Substitutions in a nanobody against SufE

The target is the Fe-S metabolism associated protein SufE from Actinobacillus delphinicola.

Target sequence: MLKEKLQNATNWQERFRLLIQASKNLPIPSEQEREEMEEIHGCEARLWWQMEKNATGLQFKAYSEARIMNGILFLLLEELNGMPLSAIKTFSLDSFFEKNGILQNLSQTRRLGLKEIEKRLQQAEYC

Starting nanobody, numbered sequentially along the chain: QVQLQESGGGLVQAGGSLRLSCAASGRTSILRTMGWFRQAPGKEREFVAAIVLSDGSTYDADSVKGRFAISRDNAKNTVYLQMNSLKPEDTAVYYCAAVKSNVIMRTPSLYSYWGQGTQVTVSS

Computed backbone of the complex, before any changes:
């Protein structure tokens, strides 16, 4: 649904507004919950990530101190939900964000943070 | 704050065995996966084995499968690497590593906590 709205948007101002609105849907972790999450360094705003395996597959949590980043993270998590493990390992963040009109407007430090997430998706071993 | 301390390294003849230990201290409750990496002179640090602390599931690198076994003792906050049928190619500094995720990852840069390393030397 958010993905469809972003793809139908005609400019960055419209996409930015959609992402800011979507950021409200990303759960805010408590300080204790953030201590159990991994902090990804190298981003301008602080960024937390968690990937956990359970009986039904992978579960993801993410949070940033930047509101626009939380919209981007919500979009990412919505796409990752329900993906089989094999699809997750070949998932391209650049391709996904380009299709949604986001890639060209990301700062370099935000791109670096998102690439760290991509590494974790691609480098996991599922025993 | 988490500290990892390796022990058990040393000199051993080819075909021999060693057991490495890694004791975790500090805020160990946040650790979900622990594992071993190794680095030979002039080479990059490479994955050896890892174990998920909650359920004991493991993953071994192909180069050590069948020869090395990782195990855990959660009461002691310790993981072990049993190394059998050692070869000169196993000579390296062995590092303990840990991460807050229960998904095993092979890339060293994805692990958040590291020990100082212990030398294993296998003579021919």
């Amino acid at each position: 649904m958010l993905k469809e709205k972003l793809q139908n948007a005609t400019n960055w101002q419209e996409r930015f507004r959609l992402l800011i609105q979507a950021s409200k849907n990303l759960p805010i972790p408590s300080e204790q919950e953030r201590e159990e999450m991994e902090e990804i360094h190298g981003c301008e705003a602080r960024l937390w990530w968690q990937m956990e395996k359970n009986a039904t597959g992978l579960q993801f949590k993410a949070y940033s101190e930047a509101r626009i980043m939380n919209g981007i993270l919500f979009l990412l998590l919505e796409e990752l939900n329900g993906m089989p493990l094999s699809a997750i390992k070949t998932f391209s963040l650049d391709s996904f964000f380009e299709k949604n009109g986001i890639l060209q407007n990301l700062s370099q430090t935000r791109r670096l943070g998102l690439k760290e997430i991509e590494k974790r998706l691609q480098q996991a071993e599922y025993c | 704050q988490v500290q990892l301390q390796e022990s058990g390294g040393g000199l051993v003849q080819a075909g021999g065995s060693l057991r490495l230990s890694c004791a975790a201290s500090g805020r160990t409750s946040i650790l979900r996966t622990m594992g071993w990496f190794r680095q030979a002179p002039g080479k990059e640090r490479e994955f050896v084995a890892a174990i998920v602390l909650s359920d004991g599931s493991t993953y071994d690198a192909d180069s050590v499968k069948g020869r090395f076994a990782i195990s855990r003792d959660n009461a002691k906050n310790t993981v072990y690497l049993q190394m059998n049928s050692l070869k000169p190619e196993d000579t390296a500094v062995y590092y303990c590593a840990a991460v807050k995720s229960n998904v095993i990852m092979r890339t060293p840069s994805l692990y958040s906590y590291w020990g100082q390393g212990t030398q294993v030397t296998v003579s021919s």

All structures here are computed, and the effect of each substitution is inferred from those models rather than measured.

The first step, R32->K/T107->S, leaves predicted binding unchanged. In CDR1, lysine preserves the salt bridge that arginine makes with the target's E52, so either positive side chain seems to serve. In CDR3, serine still lies against the target's Q123 but loses threonine's hydrogen bond to it. The starting design remains the template on which the next step builds.

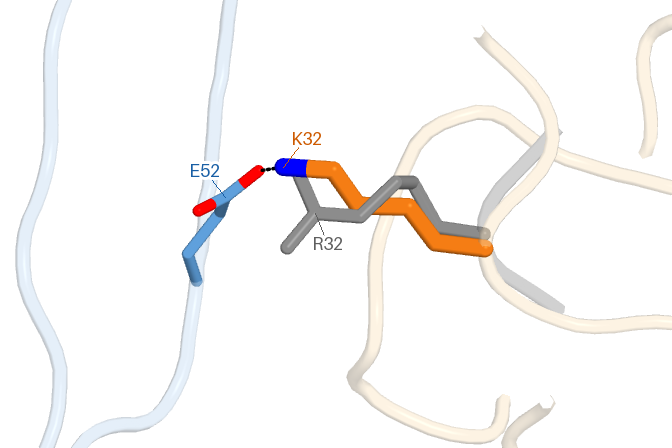
R32->K beside the target's E52, with the old side chain in gray, the new one in orange and target residues in blue. These views use one predicted model apiece and draw its polar contacts as dashes; the discussion ignores those that don't recur across predictions.

R27->K/I30->Y/Y59->F is predicted to be harmless, though no help. In CDR1, position 27 loses its salt bridge to the target's E35. Meanwhile Y30, reaching farther than isoleucine, hydrogen-bonds to that glutamate and packs against both it and E36, so gain and loss may cancel. In CDR2, F59 rests on the target's E125 and C127 as tyrosine does. The template is not changed.

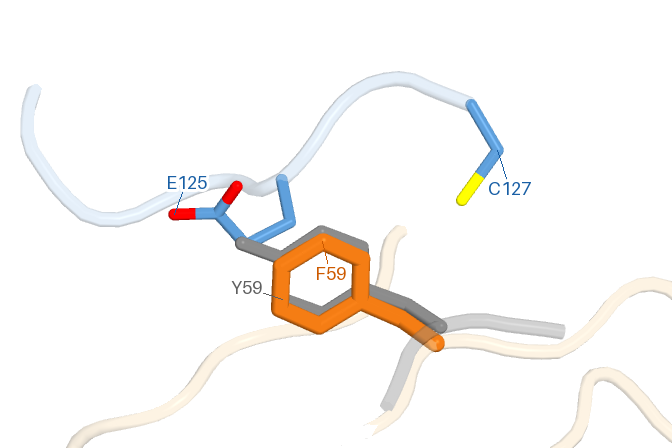
Y59->F with the target's E125 and C127.

With T58->Y/L110->S, predicted binding is again about the same. CDR2 position 58 only grazes the target's C127 with either side chain. The small serine in CDR3 gives up leucine's packing on the target's K119, R120 and Q123, while the binder's V99 and K100 pick up contacts with the target's E38, perhaps in compensation. Neither substitution is kept.

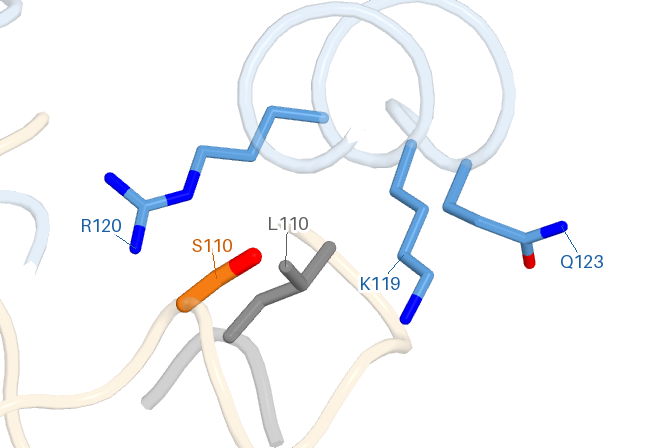
L110->S with the target's K119, R120 and Q123.

K100->I/M105->Y/T107->Y, all in CDR3, is predicted to impair binding. K100 hydrogen-bonds to the target backbone at E35 and M37, in an acidic stretch that should suit a positive charge. Isoleucine can only pack, here against M37 and E38. Y105 spreads over the target's R120, Q123 and A124, but Y107 loses the hydrogen bond to Q123. The added packing apparently fails to repay the lost polar contacts, and the set is dropped.

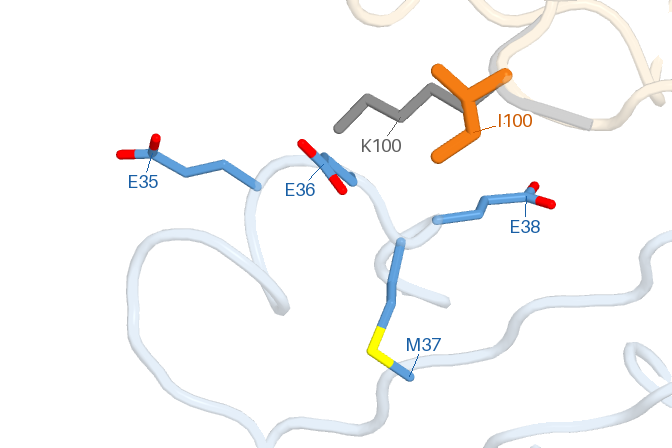
K100->I with the target's E35, E36, M37 and E38.

Predicted binding is improved by R32->K/V99->I. K32 again pairs with and packs against the target's E52, while position 99 in CDR3 has no stable target contact as either valine or isoleucine. The contacts do not explain the gain. Since K32 brought no benefit alongside S107, the larger I99 may help by supporting the loop, but it is never tested alone. This design becomes the template.

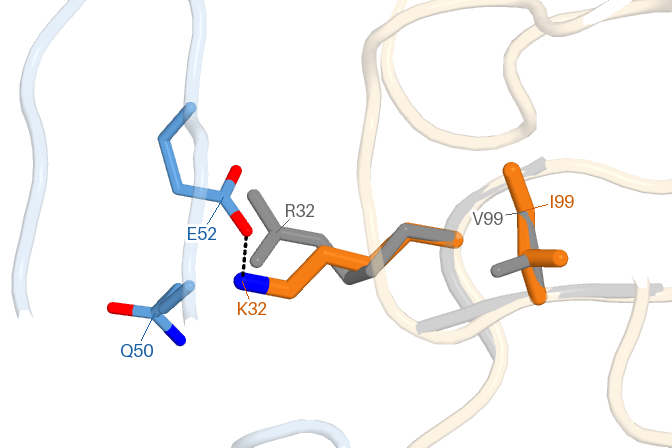
R32->K/V99->I with the target's Q50 and E52.

S101->W/S112->K is predicted to diminish binding sharply, and the complex can no longer be modelled reliably. In CDR3, S101 hydrogen-bonds to the target backbone at M51, where a tryptophan may not fit. S112 merely brushes the target's E38, although lysine there could share the blame. Both are discarded.

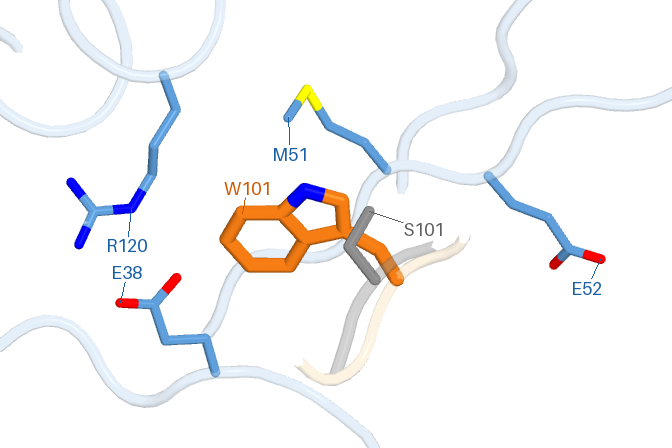
S101->W with the target's E38, M51, E52 and R120.

I104->Y/S109->Q reduces predicted binding. I104 makes a backbone-to-backbone hydrogen bond with the target's E125. Tyrosine instead hydrogen-bonds to the target's W49 and packs on M51, R120, Q123 and A124, and the backbone bond passes to the binder's V103. The binder's V103 and M105 lose their packing on A124, which suggests that the ring displaces its CDR3 neighbors. Q109 finds no lasting partner. The template stands.

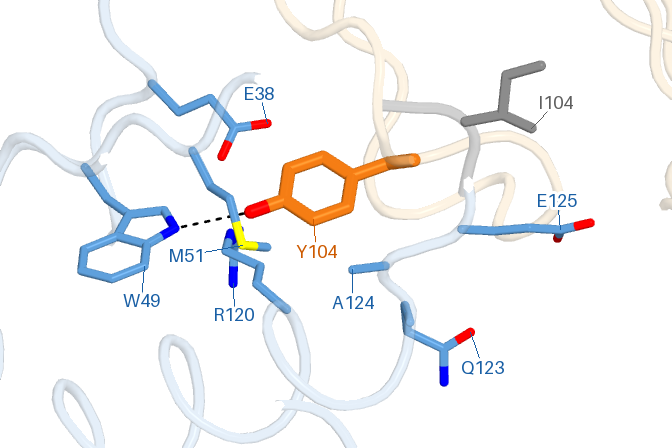
I104->Y with the target's E38, W49, M51, R120, Q123, A124 and E125.

N102->Q/R106->H, both in CDR3, is predicted to be very harmful. N102 hydrogen-bonds to the backbone of the target's strand at K53, whereas the longer glutamine bonds through its own backbone to M51. The binder also loses the K32 salt bridge to E52 and the S101 bond to M51. Histidine at 106, shorter than arginine and mostly neutral, makes a hydrogen bond to the target's E125 in place of a salt bridge. Either substitution could be responsible, and neither is kept.

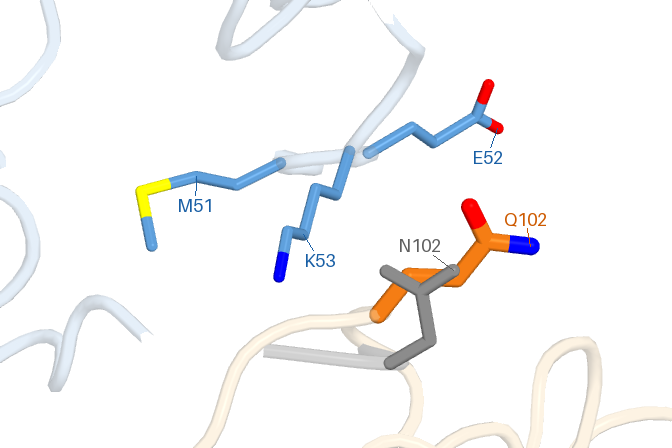
N102->Q with the target's M51, E52 and K53.

I30->M/N102->L/S109->E also greatly reduces predicted binding, leaving no trustworthy model of the complex. I30 and S109 have only glancing target contacts, so suspicion falls on position 102. Leucine is close to asparagine in size, but its side chain cannot hydrogen-bond to the backbone of the target's K53. With the glutamine result, this hints that both length and polarity matter. The template is retained.

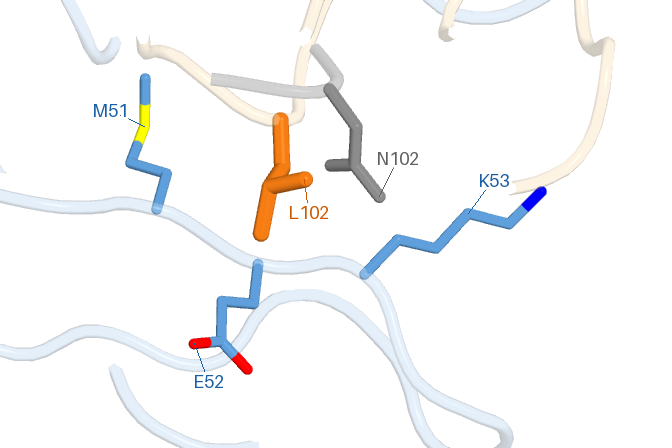
N102->L with the target's M51, E52 and K53.

For V103->D/L110->I, predicted binding falls steeply and the nanobody's placement becomes uncertain. V103 in CDR3 nestles against the target's M51, E52 and A124. Aspartate would put a negative charge on this partly nonpolar patch, near the target's E52 and E125. That is a plausible cause, though I110 may contribute. The pair is set aside.

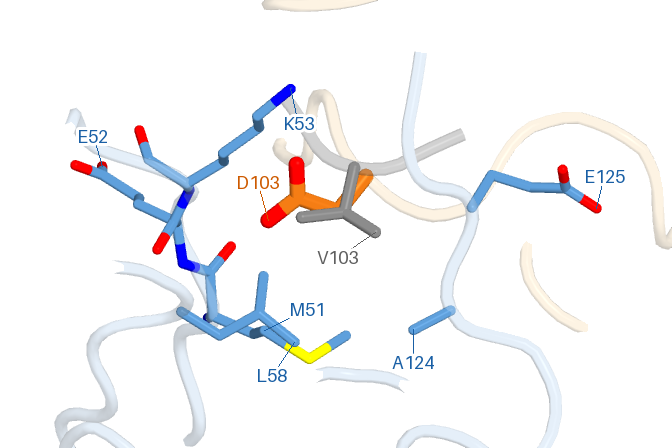
V103->D with the target's M51, E52, K53, L58, A124 and E125.

S101->D/V103->S is likewise predicted to impair binding severely, with no dependable bound arrangement. Serine at 103 adds no charge but removes valine's nonpolar bulk, so both replacements are consistent with a need for hydrophobic packing. Aspartate at 101 lacks serine's hydroxyl donor and brings a negative charge near the target's E52. These substitutions are not carried forward.

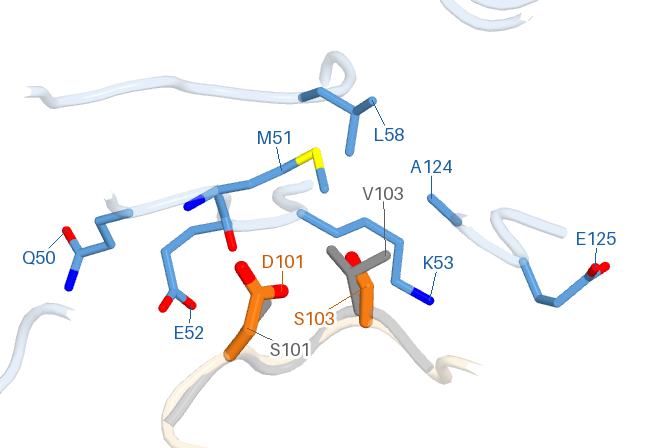
S101->D/V103->S laid onto the template's pose, with the target's Q50, M51, E52, K53, L58, A124 and E125.

R27->K/I30->Y/I104->N is predicted to boost binding. This time K27 keeps the salt bridge to the target's E35, while Y30 adds its hydrogen bond and packing on E35 and E36. N104 hydrogen-bonds to the target backbone at R120 and Q123, near the end of a helix, where an amide can donate to exposed carbonyls. The binder's V103 takes over the backbone bond to E125 and Y59 gains one to the backbone of C127, although K100 and S101 lose their bonds to M37 and M51. The CDR1 pair gave no gain earlier, which points toward N104, but the other residues differed then. All three substitutions enter the template.

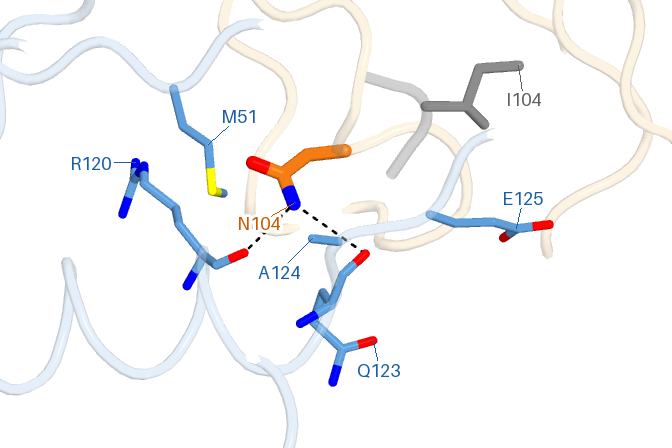
I104->N with the target's M51, R120, Q123, A124 and E125.

Predicted binding is much reduced by R106->H/T107->E. Histidine again gives up the salt bridge to the target's E125. Glutamate loses the hydrogen bond to the target's Q123 and adds a negative charge not far from E125. H106 has now appeared in two heavy losses, suggesting that arginine's charge and reach matter, though it is never the sole substitution. The template stays as it is.

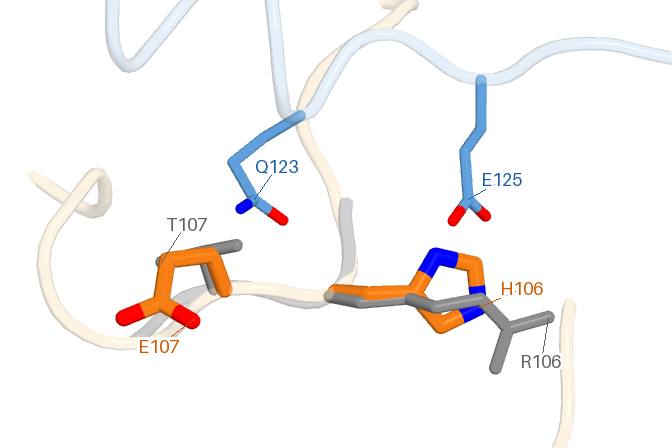
R106->H/T107->E with the target's Q123 and E125.

Y59->K/N104->D is predicted to diminish binding strongly. Aspartate has nearly the shape of asparagine but no amide donor, and the hydrogen bonds to the target backbone at R120 and Q123 disappear. It forms no salt bridge with R120 to make up for them. K59 still touches the target's C127 but loses tyrosine's hydrogen bond there and its packing on E125. Both losses probably count, and the pair is dropped.

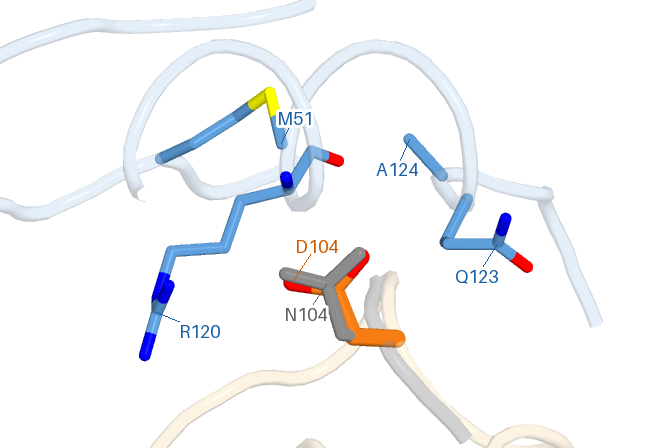
N104->D with the target's M51, R120, Q123 and A124.

T107->N/L110->I is predicted to be very harmful. N107 loses the hydrogen bond to the target's Q123, and I110 packs only on R120, leaving K119 and Q123. Serine was tolerated at each position in the starting design, so lost contacts alone are an incomplete explanation. Isoleucine, branched close to the backbone, may sit poorly against this target helix. Neither substitution is adopted.

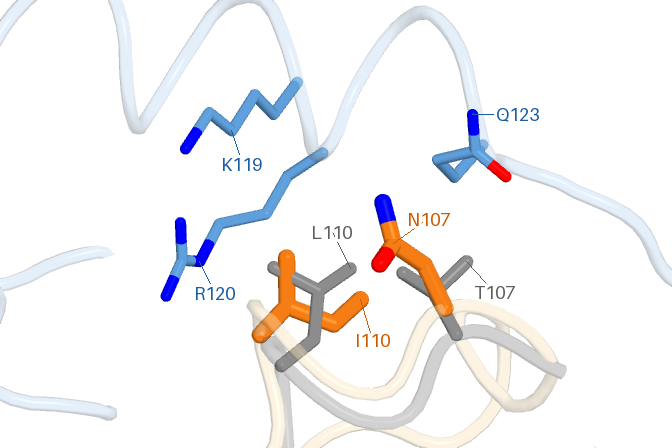
T107->N/L110->I with the target's K119, R120 and Q123.

The best design carries R27->K/I30->Y/R32->K/V99->I/I104->N. Its interface is modelled with confidence, and its predicted binding is much improved over the start.

Final sequence: QVQLQESGGGLVQAGGSLRLSCAASGKTSYLKTMGWFRQAPGKEREFVAAIVLSDGSTYDADSVKGRFAISRDNAKNTVYLQMNSLKPEDTAVYYCAAIKSNVNMRTPSLYSYWGQGTQVTVSS

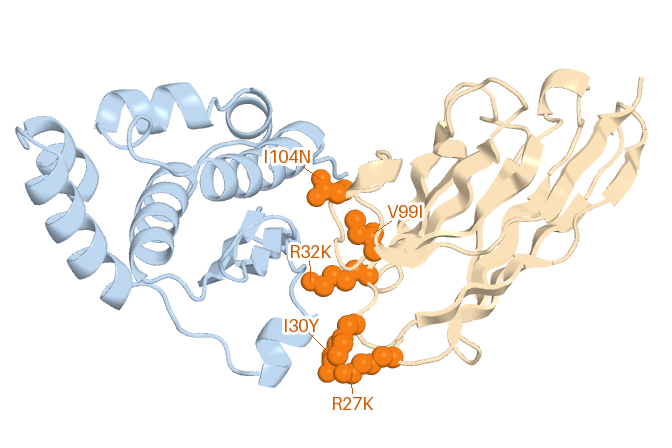
The final complex, with the target in pale blue, the binder in pale orange and the side chains that differ from the start as orange spheres.

Against this target, the predictions favor positive side chains at binder positions 27, 32, 100 and 106, facing the target's E35, E52 and E125, along with tyrosines at 30 and 59 that combine packing with hydrogen bonding. CDR3 carries most of the interface. There the models favor a small serine at 101, asparagines at 102 and 104 to bond with the target backbone, and a compact hydrophobic valine at 103. T107 and L110 suit the target helix around Q123, and isoleucine at 99 may help indirectly.

The predictions disfavor acidic residues at 101, 103, 104 and 107, large rings at 101 and 104, and even modest substitutions such as N102->Q, R106->H and L110->I. Because every substitution was made together with others, these preferences are inferences about individual positions.